# Fitting a minibinder to the helical face of PatD

The binder covers a largely helical surface of PatD, the heterocyst frequency control protein of Cyanophyceae, where exposed hydrophobic side chains lie among arginines. Our starting minibinder has 73 residues and meets this face with its second and third helices. All structures and effects here come from computation, with no experiment behind them.

Target sequence: MQYLGDQLAEWVRSLSQLQQLVLDEDENTAIILQQTAVMQPQFRAIIAAIEAAALSPAVEQSLRPYQTEAHRRLRLMSVEGMKLRTARSPETLAQVRSQLKAHLDQLQQFAIAMTNELG

Starting binder: SEEEKQKELDKLYEKFKDATEKRVKENDPSEEGKKEAKSFIKLVKKVVDNGEGDGLDDEIFEMIKETLEEAIN

Computed backbone of the complex, before any changes:
Amino acid sequence: MQYLGDQLAEWVRSLSQLQQLVLDEDENTAIILQQTAVMQPQFRAIIAAIEAAALSPAVEQSLRPYQTEAHRRLRLMSVEGMKLRTARSPETLAQVRSQLKAHLDQLQQFAIAMTNELG
Amino acid sequence: SEEEKQKELDKLYEKFKDATEKRVKENDPSEEGKKEAKSFIKLVKKVVDNGEGDGLDDEIFEMIKETLEEAIN
Repeated sequence: MQYLGDQLAEWVRSLSQLQQLVLDEDENTAIILQQTAVMQPQFRAIIAAIEAAALSPAVEQSLRPYQTEAHRRLRLMSVEGMKLRTARSPETLAQVRSQLKAHLDQLQQFAIAMTNELG
Repeated sequence: SEEEKQKELDKLYEKFKDATEKRVKENDPSEEGKKEAKSFIKLVKKVVDNGEGDGLDDEIFEMIKETLEEAIN
């Protein structure tokens, strides 16, 4: 279980770093898009670690909704990152940043919930 | 069907790639501009392709489609 906990902690640190990038009013959209792309392989490593941990069926079942929702949020974030590169107005950029922040807040909650289920 | 959605996204991706390459050639043909365009095209390809493993529901499909269509125009 230490390996899975370490993977989750690394993912939480990456989420926090991306949250700070999104809050920065600089328009370095390429970095935000690249950092979003890093989040997906990290999450896939967490999924693999869960499968390898041989958790009880009850614990594994309790984690599955968080896995599904986190993956969906990561895909939505990737699309929002694309919008940052294509956006042509300050209003669209602000909306995209707000959506990215909302997704990241949700992912943080999922990471906390998953950590608690492993508890 | 998810196969039909993915085929539509693949077609839009190719139009996006062509439009982006044309735009950089016409507006910013420097080596830096070409590299940036290639990097962006690769990242978009990863977004379009990720649906194959995880399913492609209507919301994700429409968001990717809308974003690609805006980038083409």

The target's Leu76, Val79 and Met82 form a greasy strip, with Arg72 and Arg75 toward one end and Arg85 toward the other. Each step edits the incumbent, meaning the best design so far.

## Around the hydrophobic strip

The predicted effect of p.Leu43Tyr on binding is favorable. In binder helix 2, leucine touches only target Leu33. Tyrosine also reaches target Ala37, Gly81 and Met82, and hydrogen-bonds to the backbone of Ser78, so a longer side chain with a polar tip seems to suit this spot. The binder's Asn73 also gains a backbone hydrogen bond with target Arg88. This becomes the incumbent.

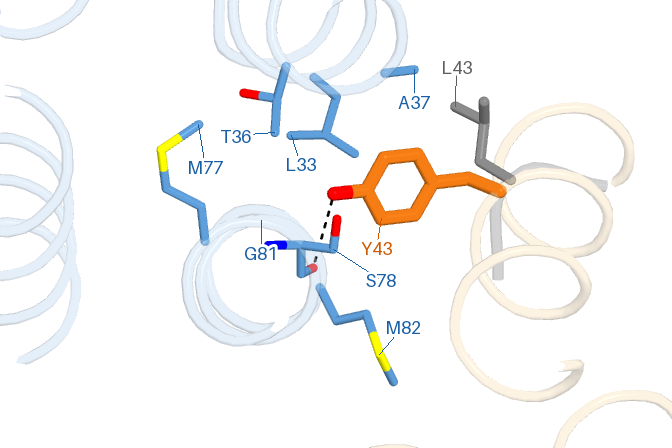
The p.Leu43Tyr edit near target Leu33, Ala37, Ser78, Gly81 and Met82, with the old side chain gray, the new one orange and target residues blue. Only one of the repeated predictions is pictured each time, with dashes for its possible hydrogen bonds; a bond that most other predictions lack is treated as absent in the text.

The binder bearing p.Ile60Phe is expected to stick about as well as the incumbent. The ring, on helix 3, keeps isoleucine's packing against target Arg72 and Arg75 and adds Leu76. That extra reach apparently buys little, and the edit is set aside.

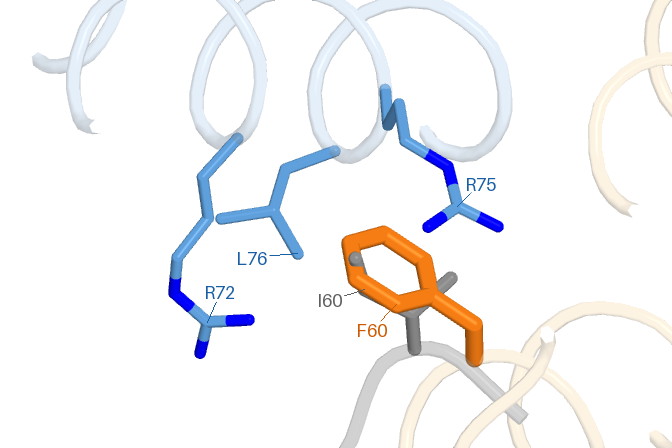
The p.Ile60Phe edit beside target Arg72, Arg75 and Leu76.

With p.Val47Ile + p.Ile60Phe + p.Thr67Ser, the modelled binder appears to bind more tightly. Ile47 extends valine's contact with target Ser78 and Met82 to Val79, Phe60 again adds Leu76, and Ser67 touches Met82 as threonine does. Since Phe60 alone is neutral, the gain probably involves the other edits, though we cannot apportion it. All three carry forward.

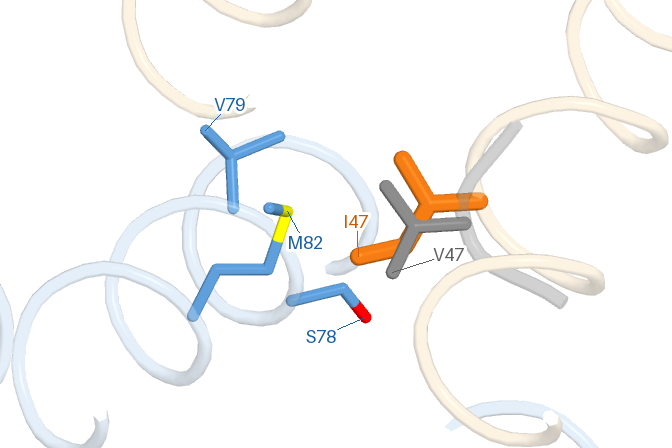
The p.Val47Ile edit against target Ser78, Val79 and Met82.

## Helix 2 beside the target's Met82 and Arg85

The p.Phe40Lys + p.Val48Ile variant's affinity is estimated to be higher than the incumbent's. Lys40 gives up phenylalanine's contacts with target Leu33 and Met82, keeps those with Arg85 and Thr86, and puts a positive charge near Arg85, which hardly explains a gain. Residue 48 has no steady target contact either way.

The surrounding rearrangement may matter more. Binder Phe16 now packs against target Thr86, binder Ser39 hydrogen-bonds to Arg85, and binder Tyr43 moves onto that arginine, leaving Leu33, Ala37 and the Ser78 backbone. Both edits are kept.

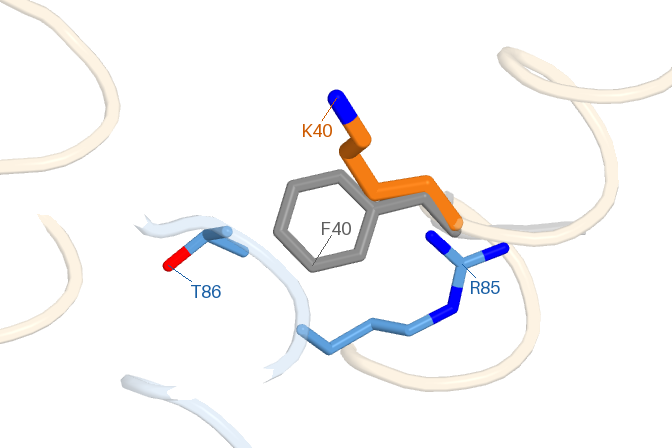
The p.Phe40Lys edit near target Arg85 and Thr86, with the old binder laid onto the new pose.

The short version for p.Val44Ala: likely much worse binding in the model. Valine rests on target Met82, which alanine only grazes, and the salt bridge from binder Glu36 to target Arg85 also goes. Those two methyl groups probably help seat helix 2, so valine stays.

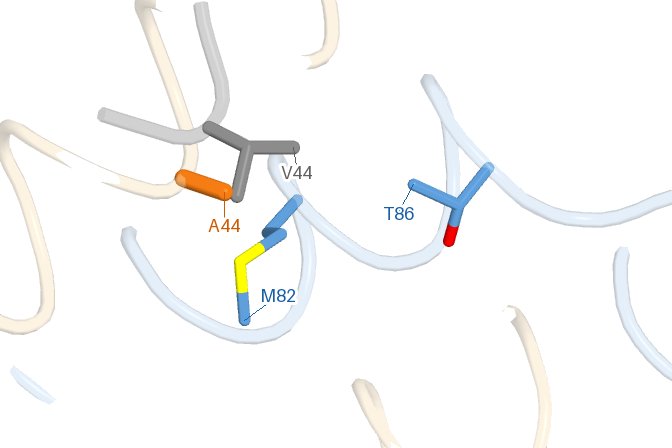
The p.Val44Ala edit near target Met82 and Thr86.

## Where helices 2 and 3 flank the strip

For p.Lys40Phe + p.Ile47Val + p.Met63Asp, the predicted call is sharply reduced binding. The reversions accompany a partial return to the earlier arrangement: binder Phe16, Ser39 and Tyr43 lose their newer contacts. Met63 lies on target Leu76 and Val79, whereas aspartate loses Leu76 and gains a salt bridge to Lys83 while sitting near the like-charged Glu80. A carboxylate on the greasy strip is a plausible culprit, but it is not isolated. The incumbent stands.

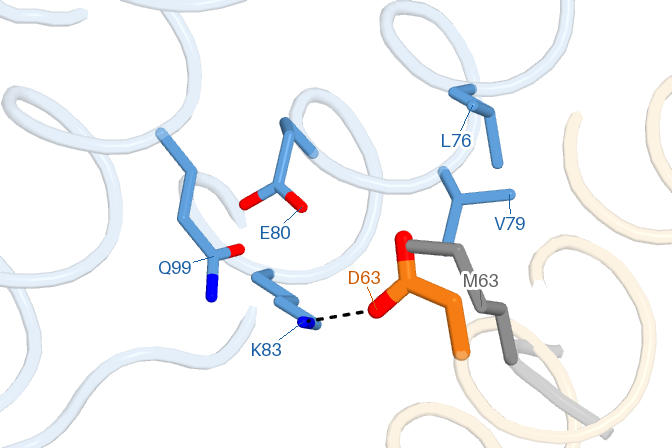
The p.Met63Asp edit among target Leu76, Val79, Glu80 and Lys83.

The computed effect of p.Glu59Pro + p.Ser67His is strongly detrimental. Proline removes the salt bridge from binder Glu59 to target Arg72 and scarcely reaches Leu76. Histidine spreads beyond serine's contact with target Lys83 to Met82, Thr86 and Ala87, hydrogen-bonding to Thr86. Meanwhile binder Leu68 leaves Met82 and binder Ala71 leaves Thr86, as though the ring props helix 3 away. Neither edit is kept.

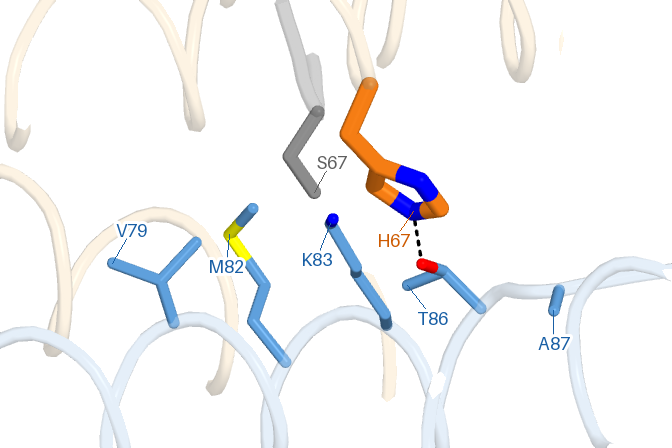
The p.Ser67His edit beside target Met82, Lys83, Thr86 and Ala87.

A binder bearing p.Lys40Pro + p.Ile47Val + p.Glu70Asp is predicted to stick far less well than the incumbent. It cannot be placed reliably on the target, so there are no new contacts to read. Proline may disrupt helix 2, and aspartate may be too short for the hydrogen bond that binder Glu70 makes with target Thr92. We drop this variant.

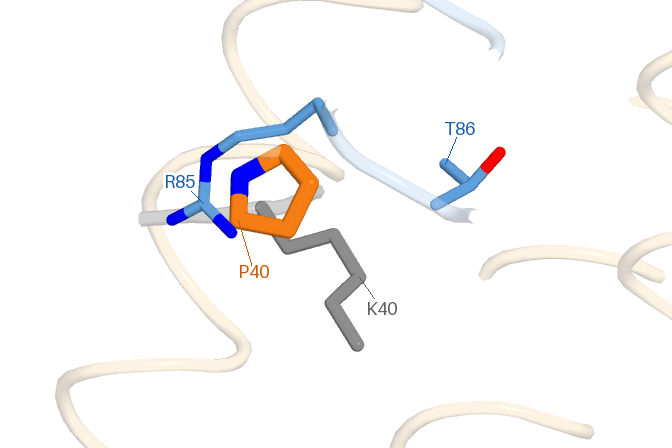
The p.Lys40Pro edit near target Arg85 and Thr86, with the variant laid onto the earlier design's pose.

## Helix 3 and the rim near the target's Thr86

With p.Ser67Asp, the binder appears in the model to bind much less tightly. Aspartate keeps the contact with target Lys83 and adds Met82 and a hydrogen bond to Thr86. However, binder Lys40 leaves Thr86, and binder Gly51 loses its backbone hydrogen bond to target Arg75. Stripping water from a carboxylate here may cost more than it earns. Serine stays.

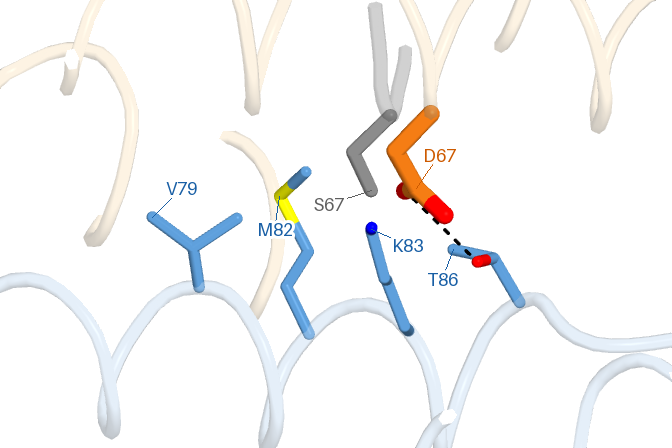
The p.Ser67Asp edit beside target Met82, Lys83 and Thr86.

The estimated affinity of p.Ser39Asn + p.Ala71Tyr falls far below the incumbent's. Asparagine loses serine's hydrogen bond to target Arg85. Tyrosine merely retains alanine's packing on target Thr86 and backbone hydrogen bond to Arg88, so its bulk finds no new partner. Either edit could be responsible, and both are discarded.

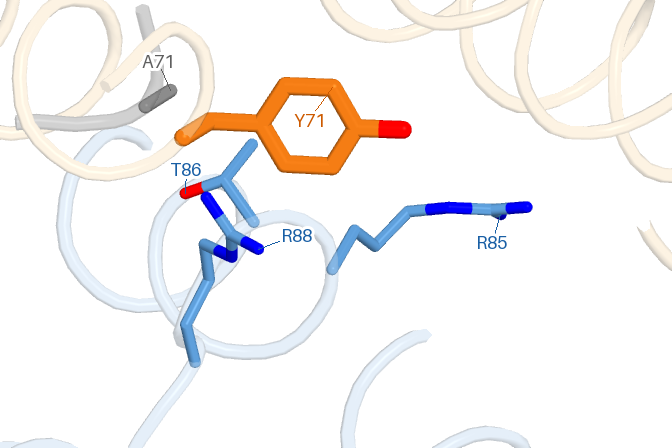
The p.Ala71Tyr edit near target Arg85, Thr86 and Arg88.

In brief, p.Gly55Gln + p.Ala71Ser likely gives much worse predicted binding. Gln55 keeps the binder loop's backbone hydrogen bond to target Arg75, but neighboring Asp57 loses its salt bridge there, perhaps because the loop needs glycine's flexibility. Ser71 loses alanine's backbone hydrogen bond to target Arg88 and hardly meets Thr86. The incumbent is unchanged.

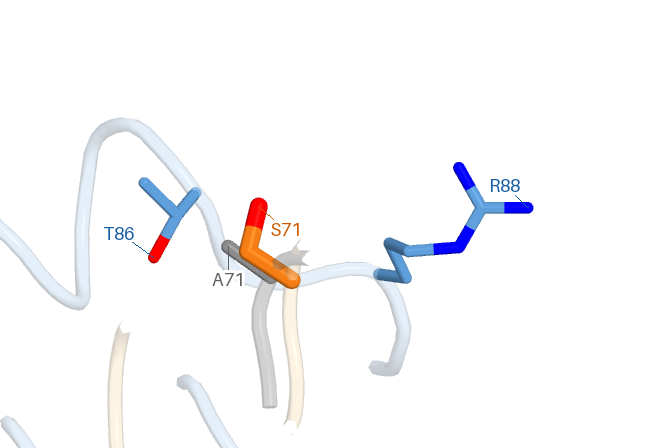
The p.Ala71Ser edit near target Thr86 and Arg88.

On p.Ser39Glu + p.Phe60Met + p.Glu70Ser, the prediction calls a steep reduction in binding. Despite its complementary charge, Glu39 makes little contact with target Arg85 and forfeits serine's hydrogen bond. Met60 stays on target Arg75 but trades Val79, where Phe60 now rests, for Leu76. Ser70 loses the hydrogen bond to target Thr92. The lost polar contacts may account for the decline, and nothing carries forward.

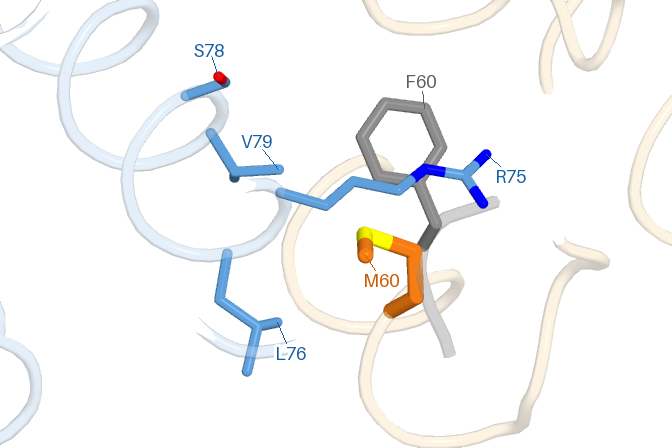
The p.Phe60Met edit among target Arg75, Leu76, Ser78 and Val79.

## Across the target's Met82 and its charged borders

The effect of p.Ile47Val + p.Ser67Asp is computed to be very unfavorable. Valine keeps target Met82 but loses Ser78, while Asp67 again adds Met82 and a hydrogen bond to Thr86. Aspartate alone already produces a large decline, so this rejected pair says little about valine.

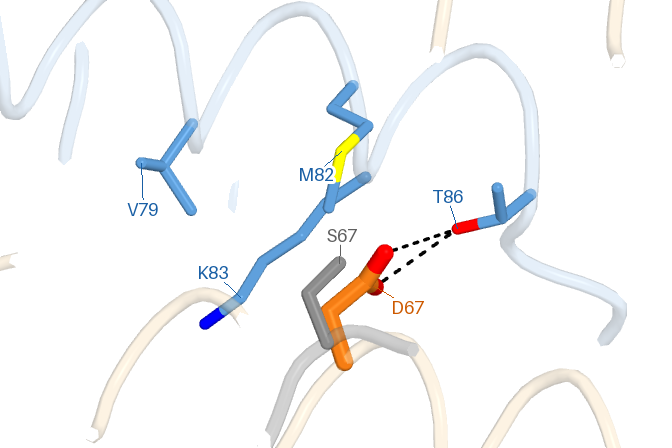
The p.Ser67Asp edit with target Val79, Met82, Lys83 and Thr86.

The binder carrying p.Arg23Glu + p.Val44Phe should, by prediction, stick much more weakly than the incumbent. Glu23, in helix 1, removes a like-charge approach to target Arg88 but finds no steady partner. Phe44 reaches past target Met82 to Thr86, while binder Phe16 and Lys40 both lose Thr86. Crowding by the ring is a reasonable, unproven reading. Neither edit survives.

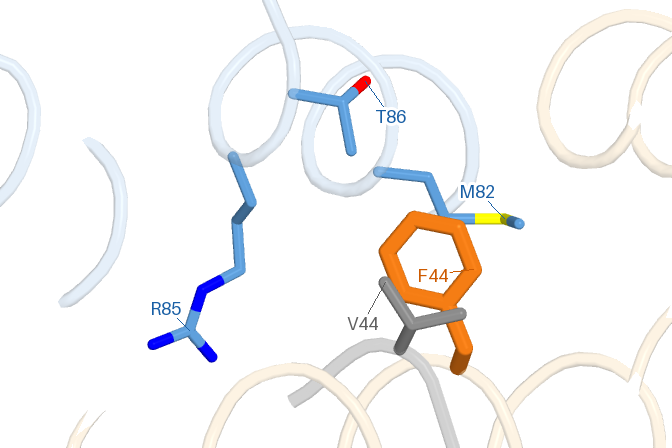
The p.Val44Phe edit near target Met82, Arg85 and Thr86.

With p.Lys40Val, the predicted complex appears far less tight. Valine relieves the like-charge pairing with target Arg85 and still packs there, but loses Thr86. Binder Gly51 also loses its backbone hydrogen bond to target Arg75. Lysine's reach, or its better fit to a helix, may outweigh the repulsion, and it stays.

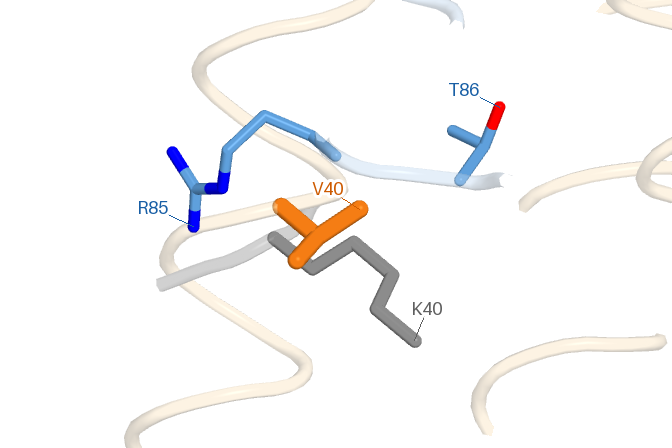
The p.Lys40Val edit beside target Arg85 and Thr86.

The p.Asp57Pro + p.Glu59Asp + p.Ser67Asp variant's affinity is estimated to be far lower than the incumbent's. No trustworthy pose emerges. Proline cannot replace the salt bridge from binder Asp57 to target Arg75, shortening Glu59 may strain its bridge to Arg72, and Asp67 is unfavorable alone. The variant is dropped.

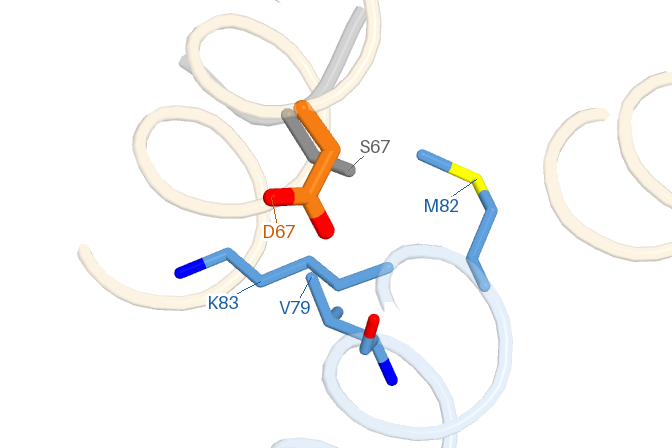
The p.Ser67Asp edit near target Val79, Met82 and Lys83, with the variant laid onto the earlier design's pose.

## The whole interface

The best design emerges at step 4 and carries p.Phe40Lys + p.Leu43Tyr + p.Val47Ile + p.Val48Ile + p.Ile60Phe + p.Thr67Ser. It is predicted to bind far better than the start, with a confidently modelled interface.

Final binder: SEEEKQKELDKLYEKFKDATEKRVKENDPSEEGKKEAKSKIKYVKKIIDNGEGDGLDDEFFEMIKESLEEAIN

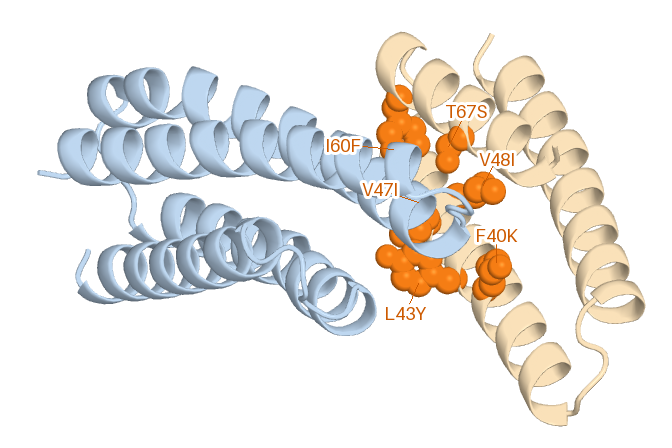
The final complex, with the target pale blue, the binder pale orange and side chains that differ from the start as orange spheres.

The predictions favor snug hydrophobic coverage of the target's Leu76, Val79 and Met82, supplied by binder Val44, Ile47, Phe60, Met63, Ile64 and Leu68. Toward target Arg85, they favor tyrosine at binder position 43 and the reach of lysine at 40, with a small, neutral residue at 67 beside target Lys83.

Around that core, the favored design pairs binder Glu36, Asp57 and Glu59 with target Arg85, Arg75 and Arg72, respectively. It also keeps binder Ser39 and Glu70 for hydrogen bonds, Gly55 in the loop and a compact Ala71, although these were changed only in combinations.

The clearest edits to avoid are alanine at 44, valine at 40 and aspartate at 67. Prolines at the interface, a charge at 63 and bulk at 44 or 67 are also suspect. On this surface, an added local contact often comes with predicted losses elsewhere, so judge each side chain by how the whole binder sits.